# Mutating a minibinder against Campylobacterota cytochrome C

The target was cytochrome C from Campylobacterota, possibly a single domain of it.

Target sequence: MKKLLLIPTLMFSFSSVNAYTQGERIEDMQKMAQAMQDIQAGFFYNNLDIVKDGVKTLKETVVKIGPTSEEITDKDVFERWLRNNVKMTKRIKSKITRRADDIEERFADNDPRQALQAYERIAGECLKCHVELRKW

Starting binder sequence: EDYTVIMTLNEDLTEATLRVFDEDGNETELVRVATKIEKKDGHSYYVYAYFEVDGKKFAIAVEAEVDEDSITLELLEVWQLN

Backbone model:
């Protein structure tokens, strides 16, 4: 006799635009590096507008980072990425985003020590990802 | 162009099926669809799918988490391959 069970089902929507390329990832890495430099400059000049601009760029750019179409066109490469990397990179990107918000918030609240601490933690997340995934 | 995906797993987590709809709500014909379910750890599984629609290639990753009487699905990410 067959049990009546809930059928596990997921529904979601997505937008088709363009594949993420290696060239685009290089540009995005350069944008994030510049954003980190801009944030640092904001600390040195005590300039919240510079910090805000850098935080905005960093947050908007980091969400794009991931495997490129050249890397995951093959089903086997896609499966390896899923198994080994996808959750770690999502966690790293989430941490960077949250700490970027902390930089701006703490700086605006005249708490530069806590803002700098958040900045340093972002740098650590960047290194973690590069060490783990550099063999791309 | 926006798409809506419905992914359905069977109870024993050995098969996954996809239905894809365009932004007008019309079901699309999938080309070269492939799915795979891989046990990750403990009570978790990765579900991934590859499919083509309208000449564009996509890959998706979903995590299935099995509890006593339920299976919870979470979309991890969608990739466009071309």
């Amino acid at each position: 006799m067959k049990k009546l069970l809930l059928i596990p089902t997921l529904m979601f929507s997505f937008s088709s635009v363009n594949a993420y390329t290696q060239g685009e990832r290089i540009e995005d890495m350069q944008k994030m590096a510049q954003a980190m430099q801009d944030i640092q400059a904001g600390f040195f000049y005590n300039n919240l507008d510079i910090v805000k601009d850098g935080v905005k760029t960093l947050k908007e750019t980091v969400v794009k980072i991931g495997p490129t179409s050249e890397e995951i066109t093959d089903k086997d490469v896609f499966e390896r990425w899923l198994r080994n990397n996808v959750k770690m990179t999502k966690r790293i990107k989430s941490k960077i985003t949250r700490r970027a918000d902390d930089i701006e918030e703490r700086f605006a609240d005249n708490d530069p020590r806590q803002a700098l601490q958040a900045y340093e933690r972002i740098a650590g997340e960047c290194l973690k990802c590069h060490v783990e995934l550099r063999k791309w | 162009e926006d798409y809506t995906v419905i992914m359905t797993l069977n109870e024993d987590l050995t098969e996954a099926t996809l239905r894809v709809f365009d932004e007008d709500g019309n079901e699309t014909e999938l080309v070269r669809v492939a799915t795979k379910i891989e046990k990750k750890d403990g009570h978790s599984y990765y579900v991934y799918a590859y499919f083509e629609v309208d000449g564009k290639k996509f890959a998706i990753a979903v995590e299935a988490e099995v509890d006593e009487d339920s299976i919870t699905l979470e979309l991890l990410e969608v990739w466009q391959l071309n």

All structures and outcomes described here were predicted by a model rather than measured, and real binding may differ.

## Trial 1: Tyr46 to Arg

Tyr46, in the binder's fifth strand, rested against target Lys87. Its mutation to Arg was flagged as possibly making no difference to predicted affinity. The arginine put a positive charge near that of Lys87, while binder Tyr50 gained a hydrogen bond to target Glu79, perhaps offsetting the repulsion. The starting design remained the baseline, the best design so far.

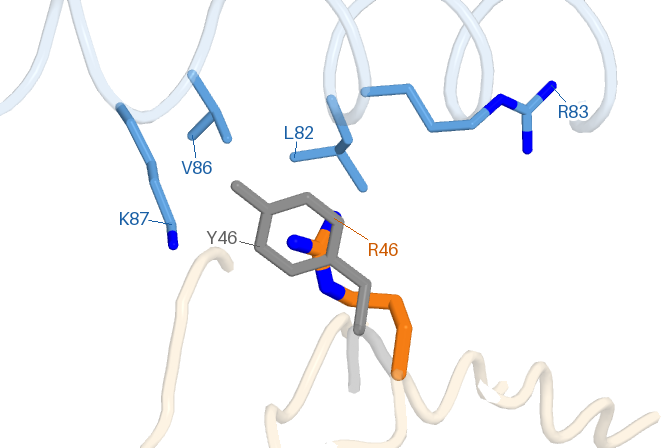
Binder Tyr46 to Arg, with the old side chain gray, the new one orange, and target Leu82, Arg83, Val86 and Lys87 blue. Dashes in these pictures mark polar contacts in a single prediction; the text goes by what most predictions agree on, which may be fewer bonds.

## Trial 2: Ala59 to Glu

Ala59, in the binder's sixth strand, touched target Phe78. Mutating it to Glu was predicted to be roughly neutral for binding, and the baseline stood. The longer side chain reached target Leu82 as well, but binder Lys36 lost its salt bridge to target Glu79, so gains and losses may have balanced.

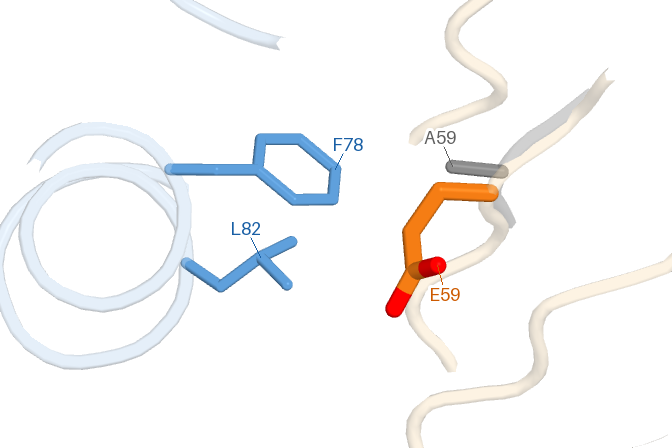
Binder Ala59 to Glu, beside target Phe78 and Leu82.

## Trial 3: Gln80 to Asn

Gln80, in the binder's seventh strand, hydrogen-bonded to target Ser16 and the backbone of Val17, and lay against Asn18 and Ala19. Incorporating Asn was expected to reduce affinity, so Gln stayed. The model could not place this binder reliably, leaving its contacts unknown. Asn carries the same amide on a chain one carbon shorter, and may have lacked the necessary reach.

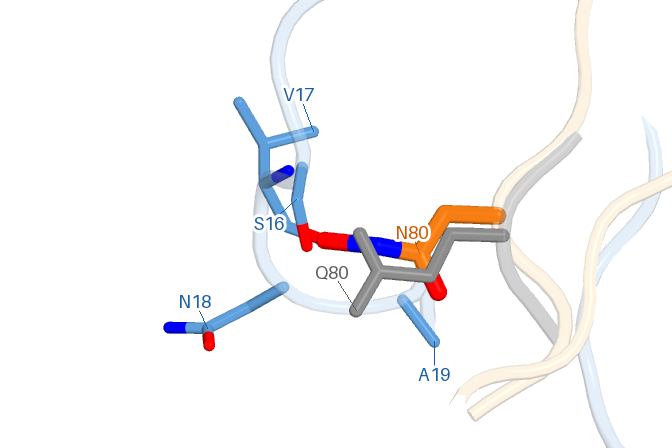
Binder Gln80 to Asn, with target Ser16, Val17, Asn18 and Ala19.

## Trial 4: Glu1 to Gly

Glu1 opened the binder's first strand, pairing backbone to backbone with target Ser16. With Gly there, the model expected binding to hold, and the baseline was unchanged. The pairing survived, presumably because it needed no side chain, although some contacts elsewhere lapsed, including that of binder Trp79 with target Phe78.

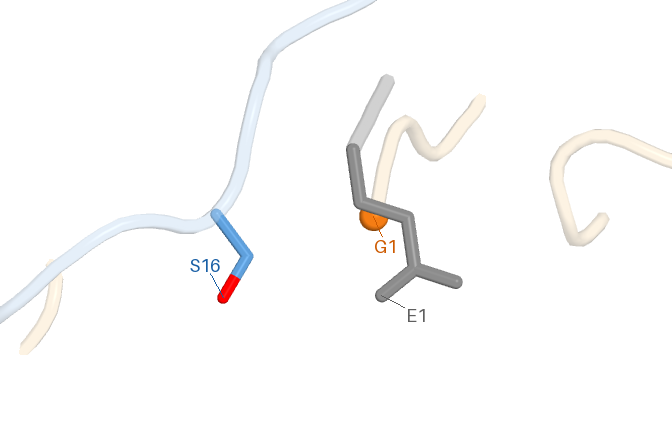
Binder Glu1 to Gly, next to target Ser16.

## Trial 5: Gln80 to His

Binder Gln80, which lay along target Ser16 to Ala19, was next mutated to His. Afterwards, predicted affinity was about level with the baseline, which kept Gln. Histidine hydrogen-bonded to the backbones of target Ser15 and Val17 and leaned against Ser16 and Val17. Together with the Asn result, this suggested that a polar side chain with enough reach mattered more than the amide itself.

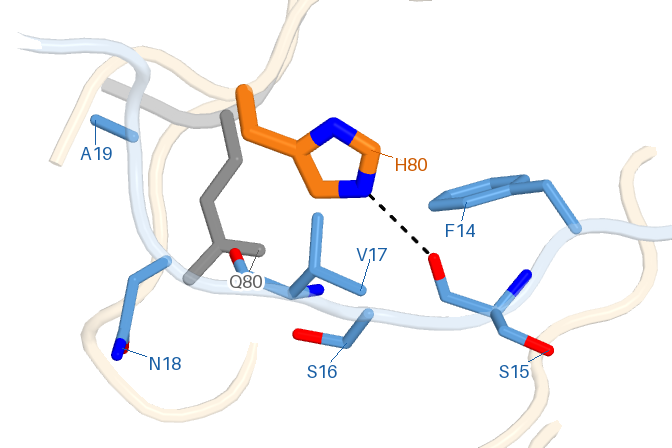
Binder Gln80 to His, along target Phe14 through Ala19.

## Trial 6: Asp67 to Gly

Asp67 sat in a binder loop without lasting contact with the target. The model judged Gly likely to benefit binding, and this design became the baseline.

Gly67 also stayed clear of the target. Elsewhere, binder Arg32 formed a salt bridge with target Glu71, and binder Ala34 and Lys36 met target Phe78 and Leu82, respectively. Target Lys87 lost both a repulsive neighbour, binder Lys40, and a salt-bridge partner, binder Glu63. Glycine allows unusual backbone angles, which may have let the binder's sheet settle differently against the target's helical region.

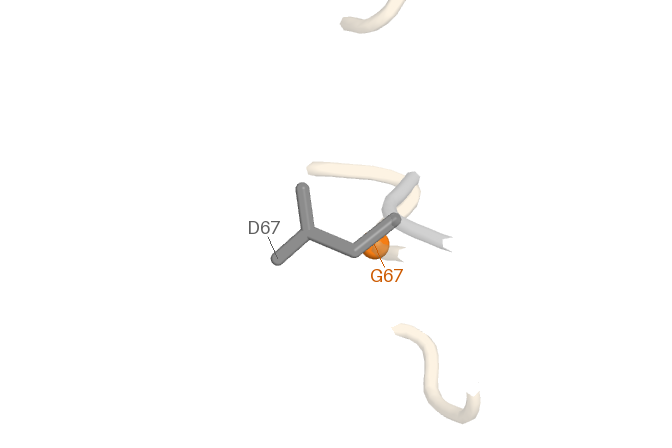
Binder Asp67 to Gly, with the old binder laid onto the new pose and no target residue near enough to draw.

## Trial 7: Ile6 to Val

Ile6, in the binder's first strand, lay against target Met11. The prediction marked Val as probably leaving affinity unchanged, and it was not adopted. Valine kept the contact. Both residues are branched, hydrophobic and suited to strands, so isoleucine's extra carbon appeared dispensable.

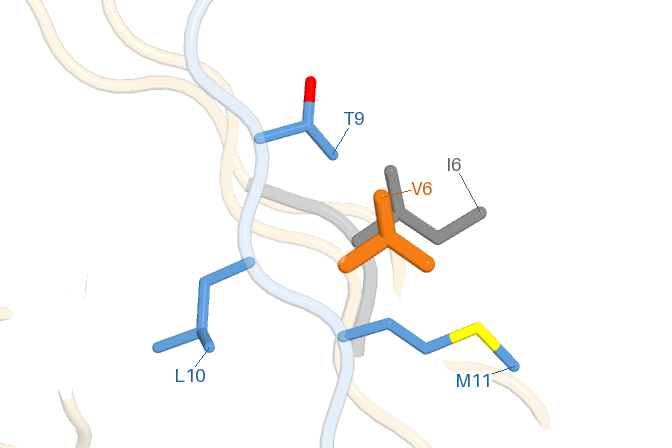
Binder Ile6 to Val, with target Thr9, Leu10 and Met11.

## Trial 8: Tyr50 to Phe

Tyr50, in the binder's fifth strand, nestled against target Ile72 and Phe78. Phe was modelled as about neutral for binding, and Tyr stayed. The ring kept the same partners, suggesting that the hydroxyl added little in this baseline. Binder Leu81 lost a backbone hydrogen bond to target Ser69 at no evident cost.

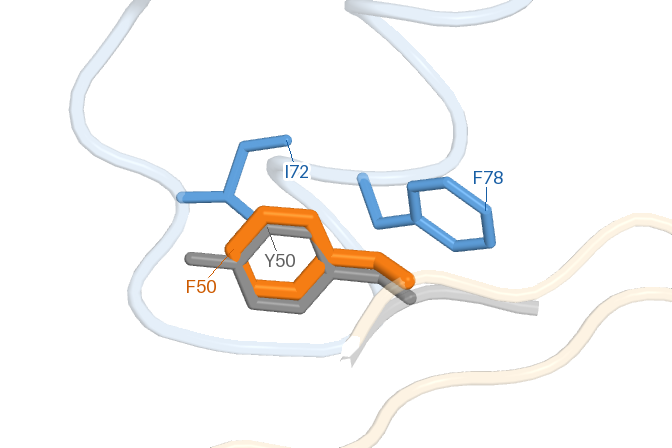
Binder Tyr50 to Phe, beside target Ile72 and Phe78.

## Trial 9: Val5 to Leu

Val5, in the binder's first strand, paired with the backbone of target Phe12 and touched Phe12 and Phe14. Introducing Leu was not expected to alter affinity much, and the baseline stood. Leucine preserved these contacts, so the aromatic patch seemed to accept a somewhat larger hydrophobic partner without rewarding it.

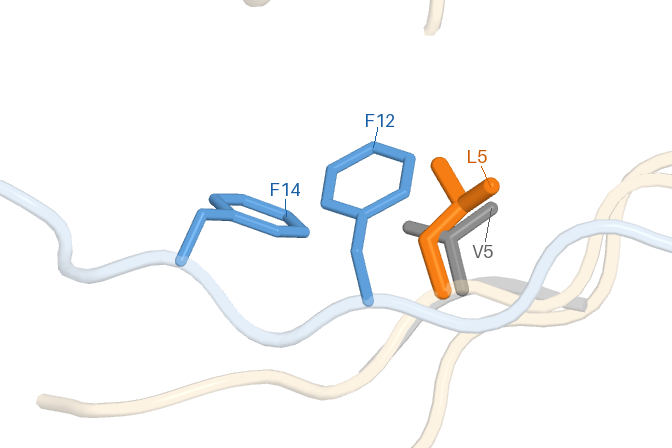
Binder Val5 to Leu, with target Phe12 and Phe14.

## Trial 10: Tyr50 to Arg

Binder Tyr50, still against target Ile72 and Phe78, was mutated to Arg. The model expected binding to stay about the same, and Tyr was retained. Arginine hydrogen-bonded to the backbones of target Ile72 and Thr73. The contacts gained in trial 6 disappeared, while binder Glu38 and Glu63 formed salt bridges with target Arg83 and Lys87, respectively. These polar interactions may have compensated for the lost packing.

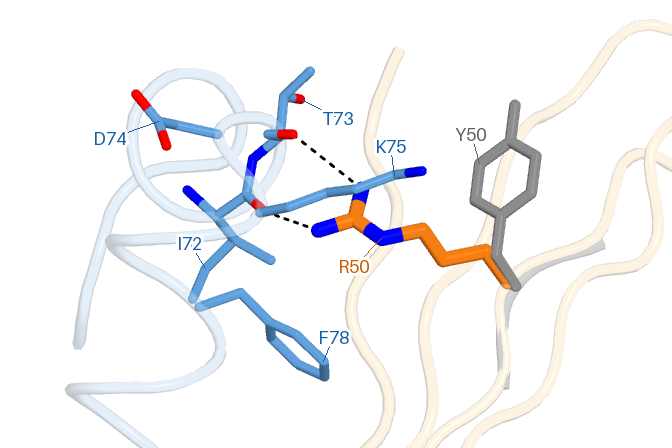
Binder Tyr50 to Arg near target Ile72, Thr73 and Phe78, with the old binder laid onto the new pose.

## Trial 11: Leu81 to Ala

Leu81, in the loop at the binder's end, touched target Trp81 and made a backbone hydrogen bond to target Ser69. After mutation to Ala, the binder showed a predicted loss in affinity, so Leu stayed. Alanine contacted only target Ile72, and the contacts gained in trial 6 vanished. Its methyl group was probably too small to replace leucine's hydrophobic bulk.

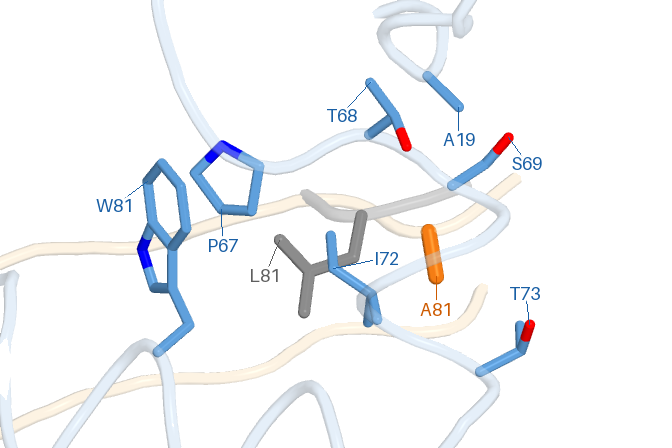
Binder Leu81 to Ala, among target residues including Ser69, Ile72 and Trp81.

## Trial 12: Glu68 to Asp

Glu68 occupied a binder loop and had no stable partner on the target. Asp was flagged as having little apparent effect on computed affinity and was not carried forward. It found no partner either, as seemed reasonable for the same charge on a shorter side chain away from the interface.

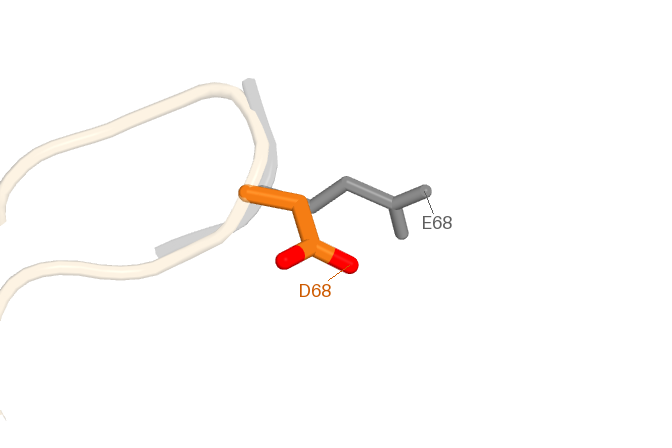
Binder Glu68 to Asp, with no target residue close enough to draw.

## Trial 13: Leu9 to Phe

Leu9, in the binder's first strand, met target Pro8 through backbone hydrogen bonding and packing. Phe was predicted to be about neutral relative to the baseline, which kept Leu. The same interactions persisted, and the larger ring apparently found nothing more to grip.

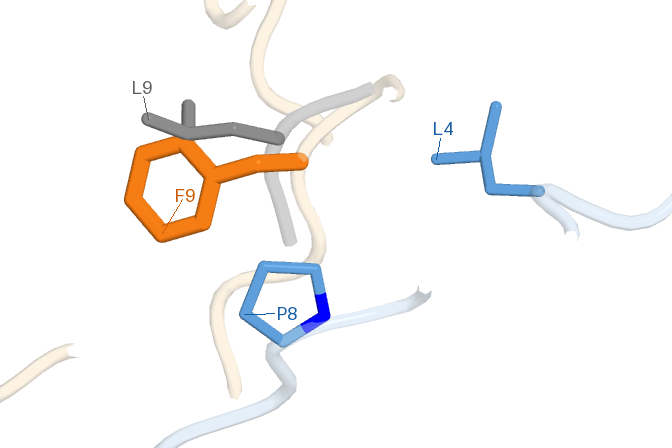
Binder Leu9 to Phe, near target Leu4 and Pro8.

## Trial 14: Val31 to Leu

Val31, in the binder's third strand, did not consistently touch the target. Incorporating Leu was predicted to boost affinity, and it joined Gly67 in the baseline.

Leu31 made no stable contact either. Binder Thr8 gained a hydrogen bond to target Thr9, and binder Glu38 formed a salt bridge with target Arg83 while nearing the like-charged Glu79. Losses included the bridge from binder Arg32 to target Glu71. The effect was probably indirect, and these mixed changes did not clearly explain it.

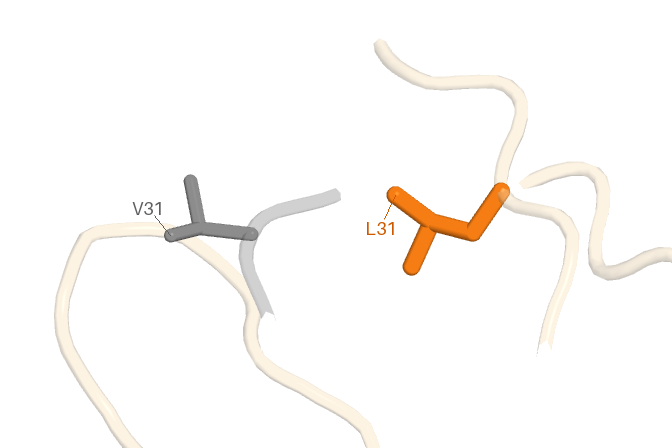
Binder Val31 to Leu, with the old binder laid onto the new pose and no target residue within drawing range.

## Trial 15: Tyr50 to Arg

Binder Tyr50 now hydrogen-bonded to the backbone of target Ile72 and lay against Ile72, Lys75 and Phe78. With Arg there, the model expected binding to fall sharply, and Tyr stayed.

Arginine kept the hydrogen bond but lost the packing, and the extra salt bridges of trial 10 did not accompany it. The ring may have mattered more in this pose, and a positive charge near target Lys75 may have been unwelcome. A mutation tolerated in one baseline was thus costly in another.

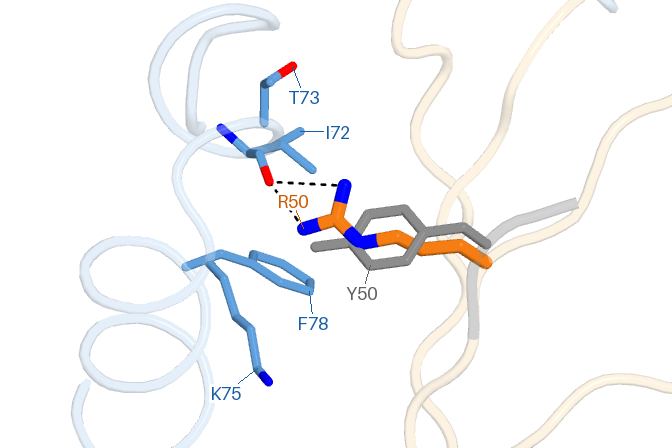
Binder Tyr50 to Arg, with target Ile72, Thr73, Lys75 and Phe78.

## Trial 16: Glu38 to Pro

Glu38, in the binder's fourth strand, formed a salt bridge with target Arg83 but also pressed against the negatively charged target Glu79. After mutation to Pro, the binder showed a predicted gain in affinity and became the baseline.

Proline had no persistent target contact, but neighbouring binder Ile37 now reached target Glu79 and Leu82. Removing the charge repulsion may have helped, and proline's constrained backbone may have turned Ile37 toward the target helix. The trial did not separate these explanations.

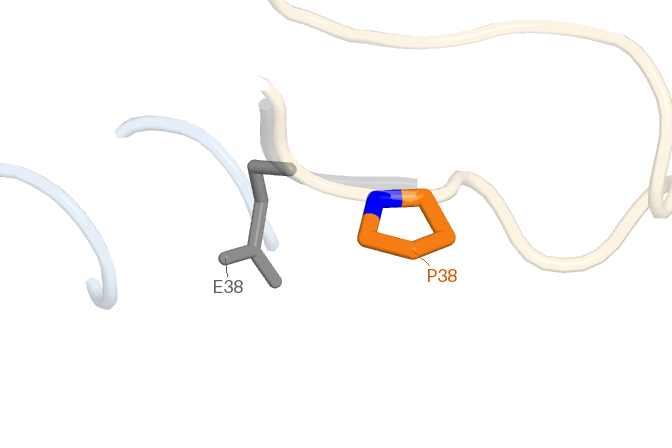
Binder Glu38 to Pro, with the old binder laid onto the new pose and no target residue near enough to show.

## The final design

The best design carried Val31 to Leu, Glu38 to Pro and Asp67 to Gly. It was predicted to bind far better than the start, with a confidently modelled interface. None of the new residues steadily touched the target, suggesting that they acted through the binder's shape and placement.

Final binder sequence: EDYTVIMTLNEDLTEATLRVFDEDGNETELLRVATKIPKKDGHSYYVYAYFEVDGKKFAIAVEAEVGEDSITLELLEVWQLN

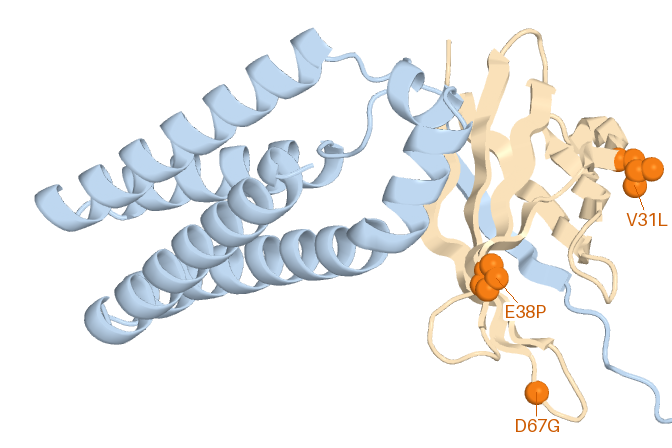
The whole final complex, with the target pale blue, the binder pale orange and the mutated side chains as orange spheres.

## What this target wants from a binder

The predictions favored a binder strand whose positions 1, 3, 5, 7 and 9 paired with the target backbone from Ser16 to Pro8. Hydrophobic binder residues Tyr3, Val5, Phe51, Phe58, Ile60, Leu75 and Val78 covered target Phe12 and Phe14. Hydrophobic swaps at binder positions 5, 6 and 9 made little difference.

On the target's helical region, the predictions favored bulky hydrophobic or aromatic side chains: binder Ile37, Tyr46 and Tyr48 around target Leu82, and binder Tyr50, Trp79 and Leu81 around target Ile72. Binder position 80 suited a polar residue with reach, either Gln or His.

The predictions argued against shortening binder Gln80 to Asn, trimming Leu81 to Ala, or replacing Tyr50 with Arg once Leu31 was present. They also preferred Pro to Glu at binder position 38, where the acid had sat beside target Glu79.